Researcher: The target is the bacterial protein PtsH: MTDYKILSRTTTIKNALGMHARPAAMIAKLALNATAAIWIGDGENRADASSIIDMLSLGCPKGYEVTLEAENEADMPILDSIKDIIDKGFGENLDG
The starting binder is an antibody Fv: VH: QITLKESGPTLVKPTQTLTLTCTVSGFSLTGYVVHWIRQPPGKALEWLGVILVGGRTKYNAAFMSRLTITKDNSKNQVVLTMNNMDPVDTATYYCARLEIDLLAIDYWGQGTLVTVSS VL: DIQMTQSPSSLSASVGDRVTITCKASQDISALLAWYQQKPGKAPKLLIYDASTRFTGVPDRFSGSGYGTDFTFTISSLQPEDIATYFCQQYISYPLTFGQGTKLEIK

Predicted complex (target, then binder):
Amino acid sequence: MTDYKILSRTTTIKNALGMHARPAAMIAKLALNATAAIWIGDGENRADASSIIDMLSLGCPKGYEVTLEAENEADMPILDSIKDIIDKGFGENLDG
Amino acid sequence: QITLKESGPTLVKPTQTLTLTCTVSGFSLTGYVVHWIRQPPGKALEWLGVILVGGRTKYNAAFMSRLTITKDNSKNQVVLTMNNMDPVDTATYYCARLEIDLLAIDYWGQGTLVTVSS
Amino acid sequence: DIQMTQSPSSLSASVGDRVTITCKASQDISALLAWYQQKPGKAPKLLIYDASTRFTGVPDRFSGSGYGTDFTFTISSLQPEDIATYFCQQYISYPLTFGQGTKLEIK
Repeated sequence: MTDYKILSRTTTIKNALGMHARPAAMIAKLALNATAAIWIGDGENRADASSIIDMLSLGCPKGYEVTLEAENEADMPILDSIKDIIDKGFGENLDG
Repeated sequence: QITLKESGPTLVKPTQTLTLTCTVSGFSLTGYVVHWIRQPPGKALEWLGVILVGGRTKYNAAFMSRLTITKDNSKNQVVLTMNNMDPVDTATYYCARLEIDLLAIDYWGQGTLVTVSS
Repeated sequence: DIQMTQSPSSLSASVGDRVTITCKASQDISALLAWYQQKPGKAPKLLIYDASTRFTGVPDRFSGSGYGTDFTFTISSLQPEDIATYFCQQYISYPLTFGQGTKLEIK
């Protein structure tokens, strides 16, 4: 396919500590399976979901809305898996 | 038994293109990430690039214009192509498997020494 | 690029000694650091990942610690088969980068 479709999901950071190294590593493990780039953004900036340092640089604390974007339709199951771990607060405490 | 084995020429003349093949066994390329890393004699290891499970590649910016990494999942092969070789590219070349659950490289090939000289 | 600075570059110790090697990252890498053992003419072998977790089959005498920028690798009681070069590697960011190595010899 010569055209890219940007396929997206939106969710909110729920864990008390936000996007720190452990959540970023969990996201990266899923993104390493992707066919094309997967992005996570806060509306102003976006990071490659396979890059732990880039996701940490976004700084997304608890309560931030994030947008997940795939560049290839085949990666939508991975995008949904990333959304699921974010929705569950990465298995971390939600209340500080 | 997990193995990776690099194969290809051991002597290359300056300006020629190097092609190395990494043949893997004991795991599927559809589930693991493969890196190419080299070690010049007496120097630190240098990361060249990676091919992800789905075929996306990332390259070290220092080599980006000269590198291509491809794979054939059905042949269990990952191929490194490096153009315009120079004597400074003399090194032992490794392919290495990243275990996604660890985010760490857990198995390396034995490496192949590639000498670039006239 | 994240620079990994390792010290010492070489050391000599006796069987049974405690050996300590340090690795410093040029910026915060959290705990995303691995330690490798490389014997002459051989491929590197993974010893430690996540700064402190031993890889499968790695003897208890090998350990790692640290977080952020300063990391330590320890062999609690040096054995003759531990002659090798040891190096750290960060994996928080591409390009992956490696310490220059510490050559360990036995007196």
Where do they meet?

Modeller: All structures and binding changes here are computed, not measured. H: and L: mark the binder's heavy and light chains, each numbered sequentially; unprefixed residues are the target's. CDR-H3 lies against helical Ala25, Lys29 and Leu32, and the light chain covers Ile52 and Ile53. CDR-H2 reaches from Leu32 and Asn33 to Ala37, Asp48 and Ser50. This design is our first reference, the running best against which mutations are judged.

Researcher: What is the net effect of arginine in place of H:Leu52 and lysine in place of H:Val53?

Modeller: A large net loss in predicted binding. H:Lys53 adds a hydrogen bond to Asn33, but H:Arg52 only grazes Leu32, where leucine packed, and H:Lys58 loses its bonds to Asp48 and Ser50. A charge probably suits that hydrophobic spot poorly.

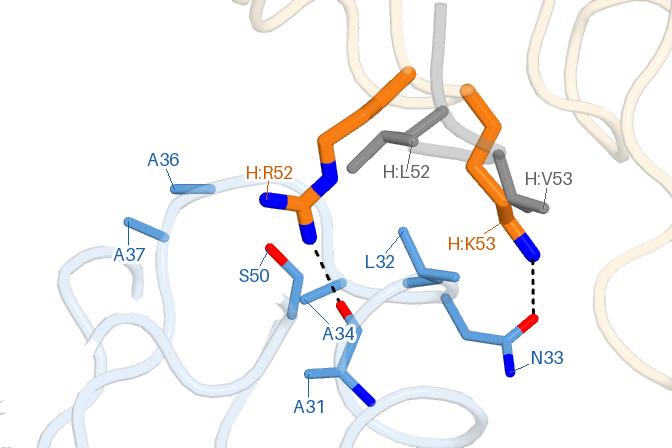
Arginine at H:52 and lysine at H:53 near Leu32, Asn33 and Ser50, with old side chains gray, new ones orange and target residues blue. Each close-up shows one of several predicted models, with close polar atoms joined by dashes; the text goes by what most predictions agree on, which may be fewer bonds.

Researcher: Does tyrosine in place of H:Leu52, with leucine in place of L:Tyr94, weaken the interaction?

Modeller: No, the modelled interaction tightens, and this becomes the reference. H:Tyr52 keeps the packing on Leu32, L:94 gives up glancing contacts with Leu32 and Ser50, and H:Lys58 loses its Ser50 hydrogen bond. These contacts don't explain the gain.

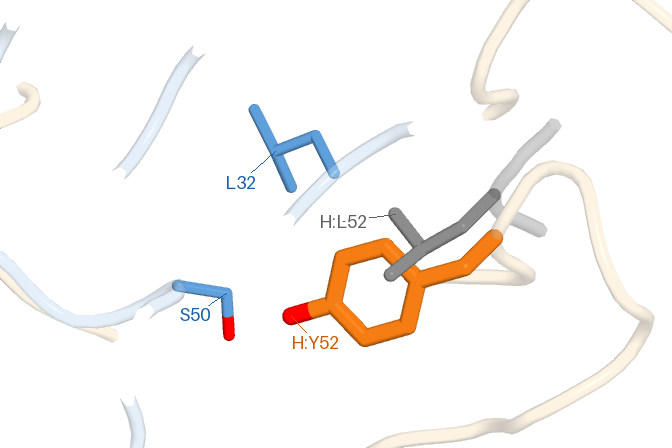
Tyrosine at H:52 beside Leu32 and Ser50.

Researcher: What's the outcome of leucine in place of both H:Tyr52 and H:Arg56?

Modeller: A predicted improvement, and both mutations carry forward. H:52 still rests on Leu32. H:56 trades Ala37 packing, an Asp48 salt bridge and a Ser50 hydrogen bond for packing on Thr35 and Ala36. Backbone hydrogen bonds appear from H:Val53 to Leu32 and from H:Gly54 to Asn33 and Ala34. CDR-H2 seems to settle against the target's loop, which may outweigh the lost salt bridge.

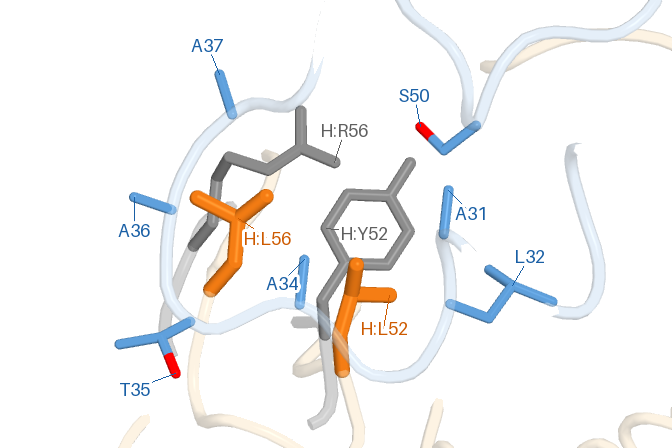
Leucines at H:52 and H:56 near Leu32, Thr35 and Ala36.

Researcher: Is lysine in place of H:Leu103, with threonine in place of L:Ile92, an upgrade or a downgrade?

Modeller: A steep predicted downgrade, with no reliable binding pose. H:Leu103 packed against Ala25 and Lys29, and L:Ile92 against Ile52 and Ile53. More polar side chains plausibly undermine those patches, though either mutation could be responsible.

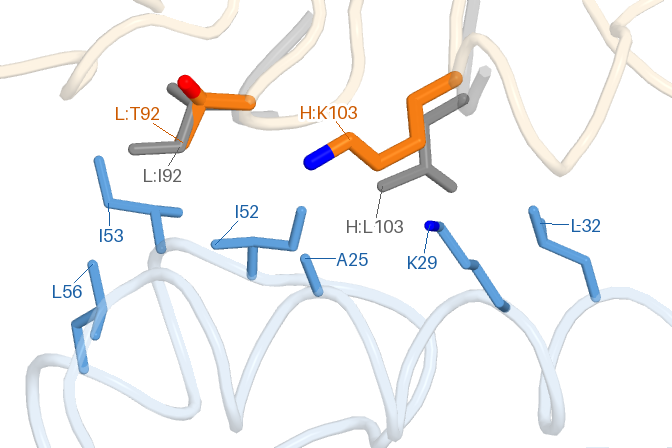
Lysine at H:103 and threonine at L:92, overlaid on the reference pose near Ala25, Lys29, Ile52 and Ile53.

Researcher: I need a binder at least as good as the reference. Does methionine in place of H:Leu56, with tyrosine in place of H:Leu103, clear that bar?

Modeller: No, it is predicted to fall short. Methionine lies on Ala36 and Ala37 and forms a backbone bond with Thr35. Tyrosine leaves Ala25, keeps Lys29, reaches Ala28, Leu32 and Ile52, and bonds to the Ser50 backbone. The added contacts leave the loss unexplained.

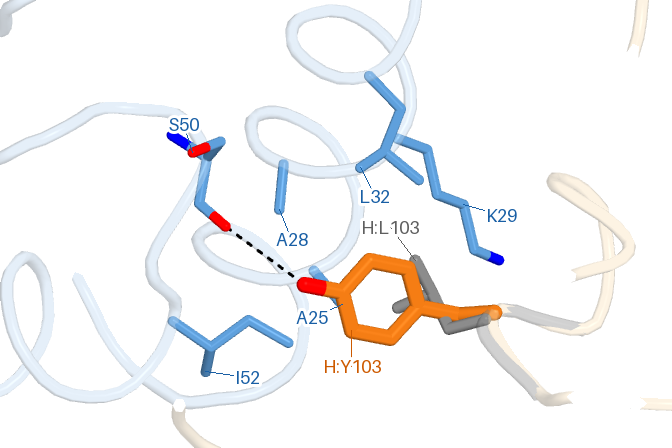
Tyrosine at H:103 among Ala28, Lys29, Leu32, Ser50 and Ile52.

Researcher: What do phenylalanine in place of H:Leu52 and serine in place of H:Val53 do to binding?

Modeller: Nothing notable; predicted binding holds steady, and the reference stays. The ring adds Ala31 and Ser50 to its Leu32 contact, serine hydrogen-bonds to Asn33 where valine packed, and H:Val33 meets Leu32. However, H:Gly54 loses its Ala34 bond, so gains and losses may cancel.

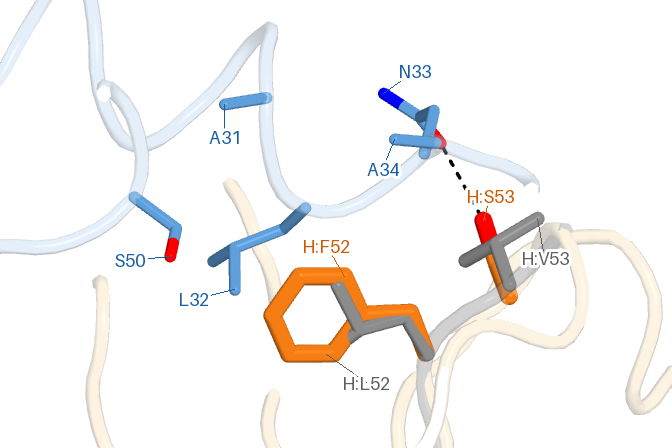
Phenylalanine at H:52 and serine at H:53 near Ala31, Leu32, Asn33 and Ser50.

Researcher: What is the net effect of glutamine in place of H:Gly54 and isoleucine in place of H:Leu56?

Modeller: A net loss in computed binding. Isoleucine keeps the Thr35 and Ala36 contacts. Glutamine touches Ala34 and Thr35, but the backbone bonds from H:54 and H:53 disappear. Glycine may permit a backbone shape that larger residues resist.

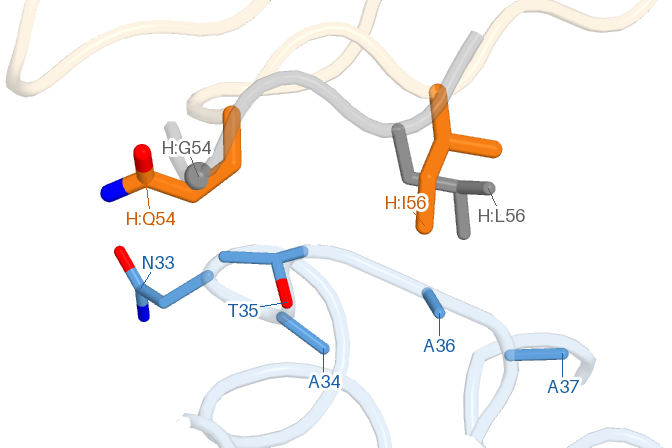
Glutamine at H:54 and isoleucine at H:56 along Ala34, Thr35 and Ala36.

Researcher: Does isoleucine in place of H:Lys58, with leucine in place of H:Ile105, weaken the interaction?

Modeller: Yes, sharply in the prediction, which leaves the binder's placement uncertain. Isoleucine cannot reproduce lysine's salt bridge with Asp48 or its hydrogen bond to Ser50, both present in the reference. H:Ile105 had no stable target contact, making the lost lysine the likelier cause.

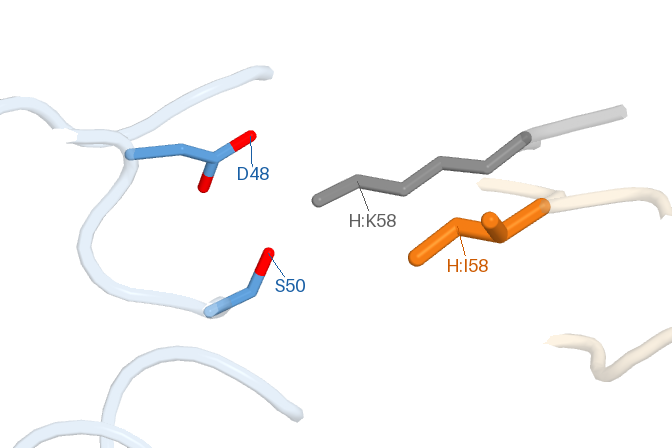
Isoleucine at H:58 with Asp48 and Ser50.

Researcher: What's the outcome of arginine in place of H:Leu56 and leucine in place of L:Ser93?

Modeller: A large reduction in expected binding. L:93 still contacts Ile53. Arginine leaves Thr35 and Ala36 for Ala37 and the Asp48 salt bridge, while H:Val53 and H:Gly54 lose their backbone bonds. This again suggests that backbone pairing matters more than that bridge.

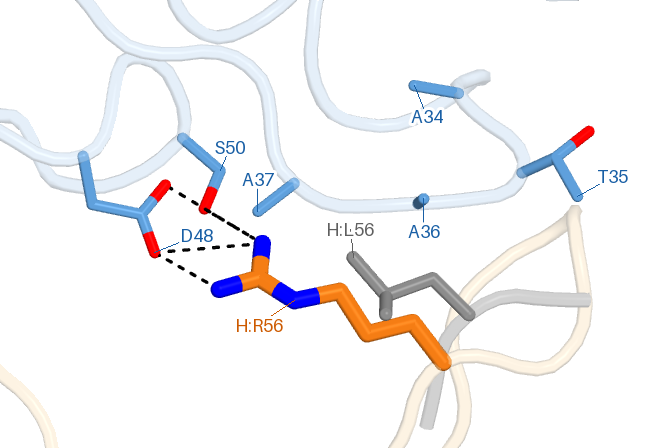
Arginine at H:56 near Thr35, Ala36, Ala37 and Asp48.

Researcher: Is tyrosine in place of H:Leu103, with glycine in place of L:Ser93, an upgrade or a downgrade?

Modeller: Neither; a predicted sideways move, so the reference stands. Tyrosine makes the same broad contacts as before, while glycine only brushes Ile53, where serine packed. Tyrosine thus looks tolerable, hinting that methionine at H:56 contributed to the earlier loss.

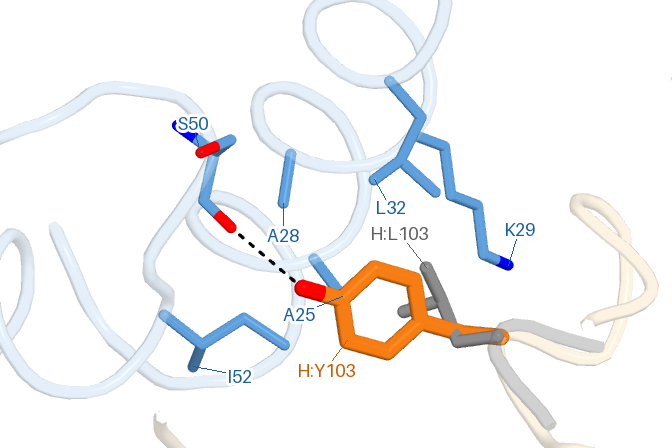
Tyrosine at H:103 with Ala28, Lys29, Leu32, Ser50 and Ile52.

Researcher: Does a design with aspartate in place of H:Gly55 and proline in place of H:Leu56 at least match the reference?

Modeller: No, its predicted binding falls far short. Aspartate loses glycine's faint contact with Ala34 and Thr35, and proline shifts onto those residues, away from Ala36. The backbone bonds of H:Val53 and H:Gly54 vanish, perhaps because removing glycine and adding proline restricts the loop's shape.

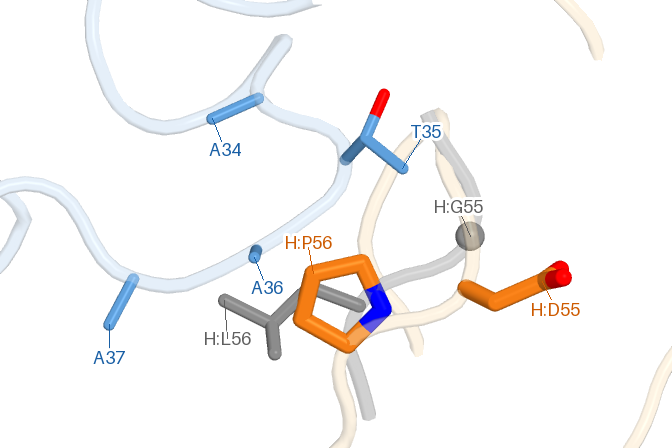
Aspartate at H:55 and proline at H:56 beside Ala34, Thr35 and Ala36.

Researcher: What do proline in place of H:Val53 and arginine in place of H:Leu56 do to binding?

Modeller: They greatly weaken modelled binding. Proline, which has no backbone NH, loses valine's bond to Leu32 and hardly meets Asn33. Arginine again turns to Ala37 and Asp48, and H:Gly54 loses its bonds. Either mutation could disrupt the pairing.

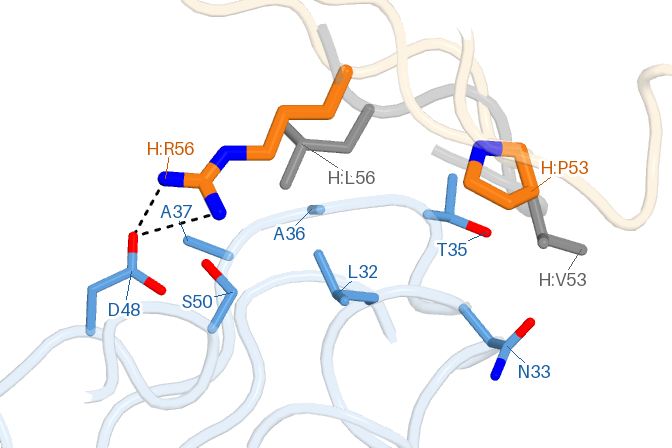
Proline at H:53 and arginine at H:56 with Leu32, Asn33, Ala37 and Asp48.

Researcher: What is the net effect of tyrosine in place of H:Leu52 and leucine in place of H:Ile105?

Modeller: A net gain in predicted binding, giving a new reference. Tyrosine keeps Leu32 and both packs against and hydrogen-bonds to Ser50, which H:Lys58 releases. H:Gly54 gains a bond to Thr35, and H:Leu56 reaches Ala34. A ring with a hydroxyl seems suited to this partly polar spot. H:105 still makes no lasting contact, but could help indirectly.

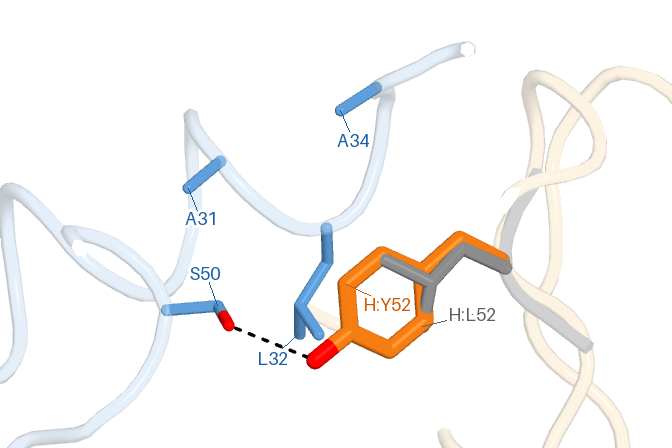
Tyrosine at H:52 near Ala31, Leu32, Ala34 and Ser50.

Researcher: Does arginine in place of H:Leu56, with glutamate in place of H:Leu103, weaken the interaction?

Modeller: Yes, it is predicted to weaken severely, and no dependable pose emerges. H:Leu56 lay against Ala34 and Ala36, with a backbone bond to Ala34, and H:Leu103 against Lys29. Glutamate could in principle pair with that lysine, but putting charges at both packing sites probably costs more.

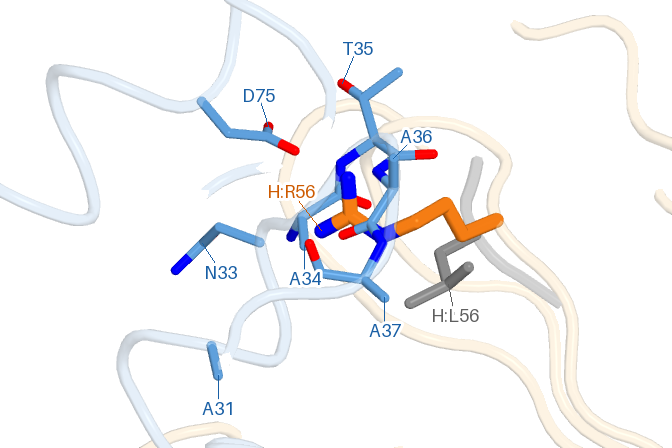
Arginine at H:56, overlaid on the reference pose near Ala34, Thr35 and Ala36.

Researcher: What's the outcome of glutamine in place of H:Tyr52 and tyrosine in place of H:Lys58?

Modeller: A large predicted reduction, without a trustworthy structure of the complex. The design removes both the ring that met Leu32 and Ser50 and the charge that paired with Asp48. Either loss might account for it.

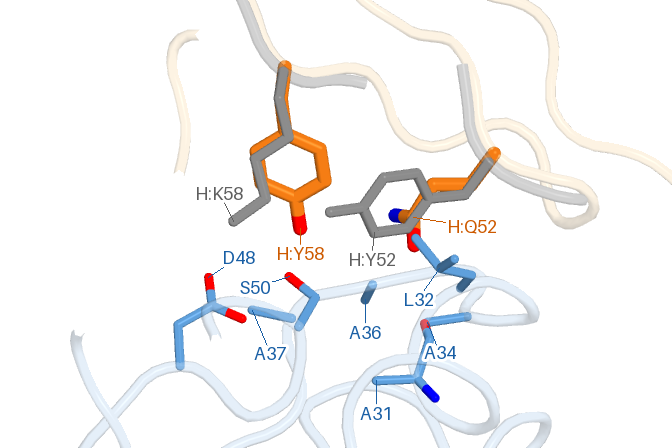
Glutamine at H:52 and tyrosine at H:58, overlaid on the reference pose near Leu32, Asp48 and Ser50.

Researcher: Is leucine in place of H:Tyr52, with alanine in place of L:Ile92, an upgrade or a downgrade?

Modeller: A major computed downgrade, with the pose unresolved. Leucine lacks tyrosine's hydroxyl for Ser50, but earlier references accommodated it. Suspicion therefore falls on alanine, which is probably too short to cover Ile52 and Ile53.

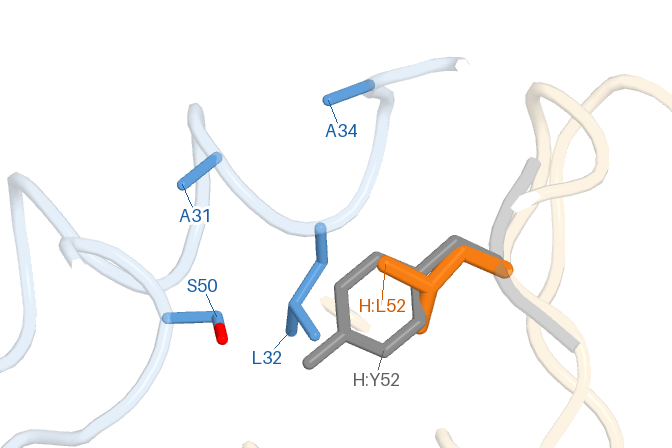
Leucine at H:52 with Leu32 and Ser50.

Researcher: Which design is best overall?

Modeller: The one carrying H:Tyr52, H:Leu56, H:Leu105 and L:Leu94. It is predicted to bind far better than the start, with a confidently modelled interface: VH: QITLKESGPTLVKPTQTLTLTCTVSGFSLTGYVVHWIRQPPGKALEWLGVIYVGGLTKYNAAFMSRLTITKDNSKNQVVLTMNNMDPVDTATYYCARLEIDLLALDYWGQGTLVTVSS VL: DIQMTQSPSSLSASVGDRVTITCKASQDISALLAWYQQKPGKAPKLLIYDASTRFTGVPDRFSGSGYGTDFTFTISSLQPEDIATYFCQQYISLPLTFGQGTKLEIK

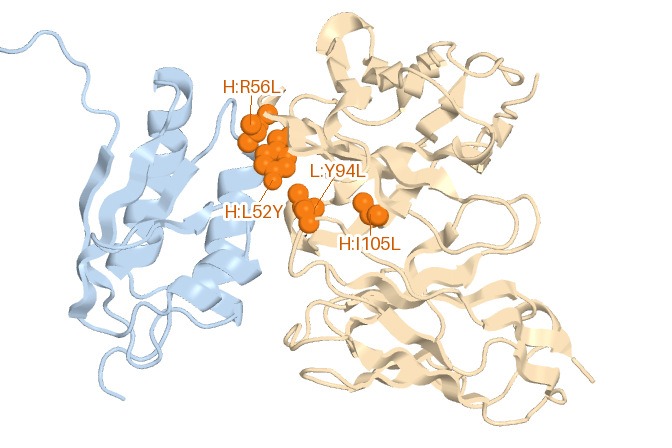
The whole final complex, with the target pale blue, the binder pale orange and side chains that differ from the start as orange spheres.

Researcher: What does this target want from a binder?

Modeller: Mutations came in pairs, so individual roles are inferred. The predictions favor a CDR-H2 whose backbone bonds along Leu32 to Thr35, with valine at H:53, glycines at H:54 and H:55, and leucine at H:56. They favor tyrosine at H:52 to span Leu32 and Ser50, and lysine at H:58 for Asp48. Hydrophobic side chains complete the interface: H:Ile100 and H:Leu103 around Lys29, L:Leu32 on Ile52, and L:Ile92 on Ile52 and Ile53.

The predictions argue against proline within the paired stretch of CDR-H2, charges at H:52 or H:103, removing the charge at H:58, and shrinking L:92. Extra contacts alone are a poor guide: designs with tyrosine at H:103 touch more without improving, and wherever arginine at H:56 makes its salt bridge, the backbone pairing is absent.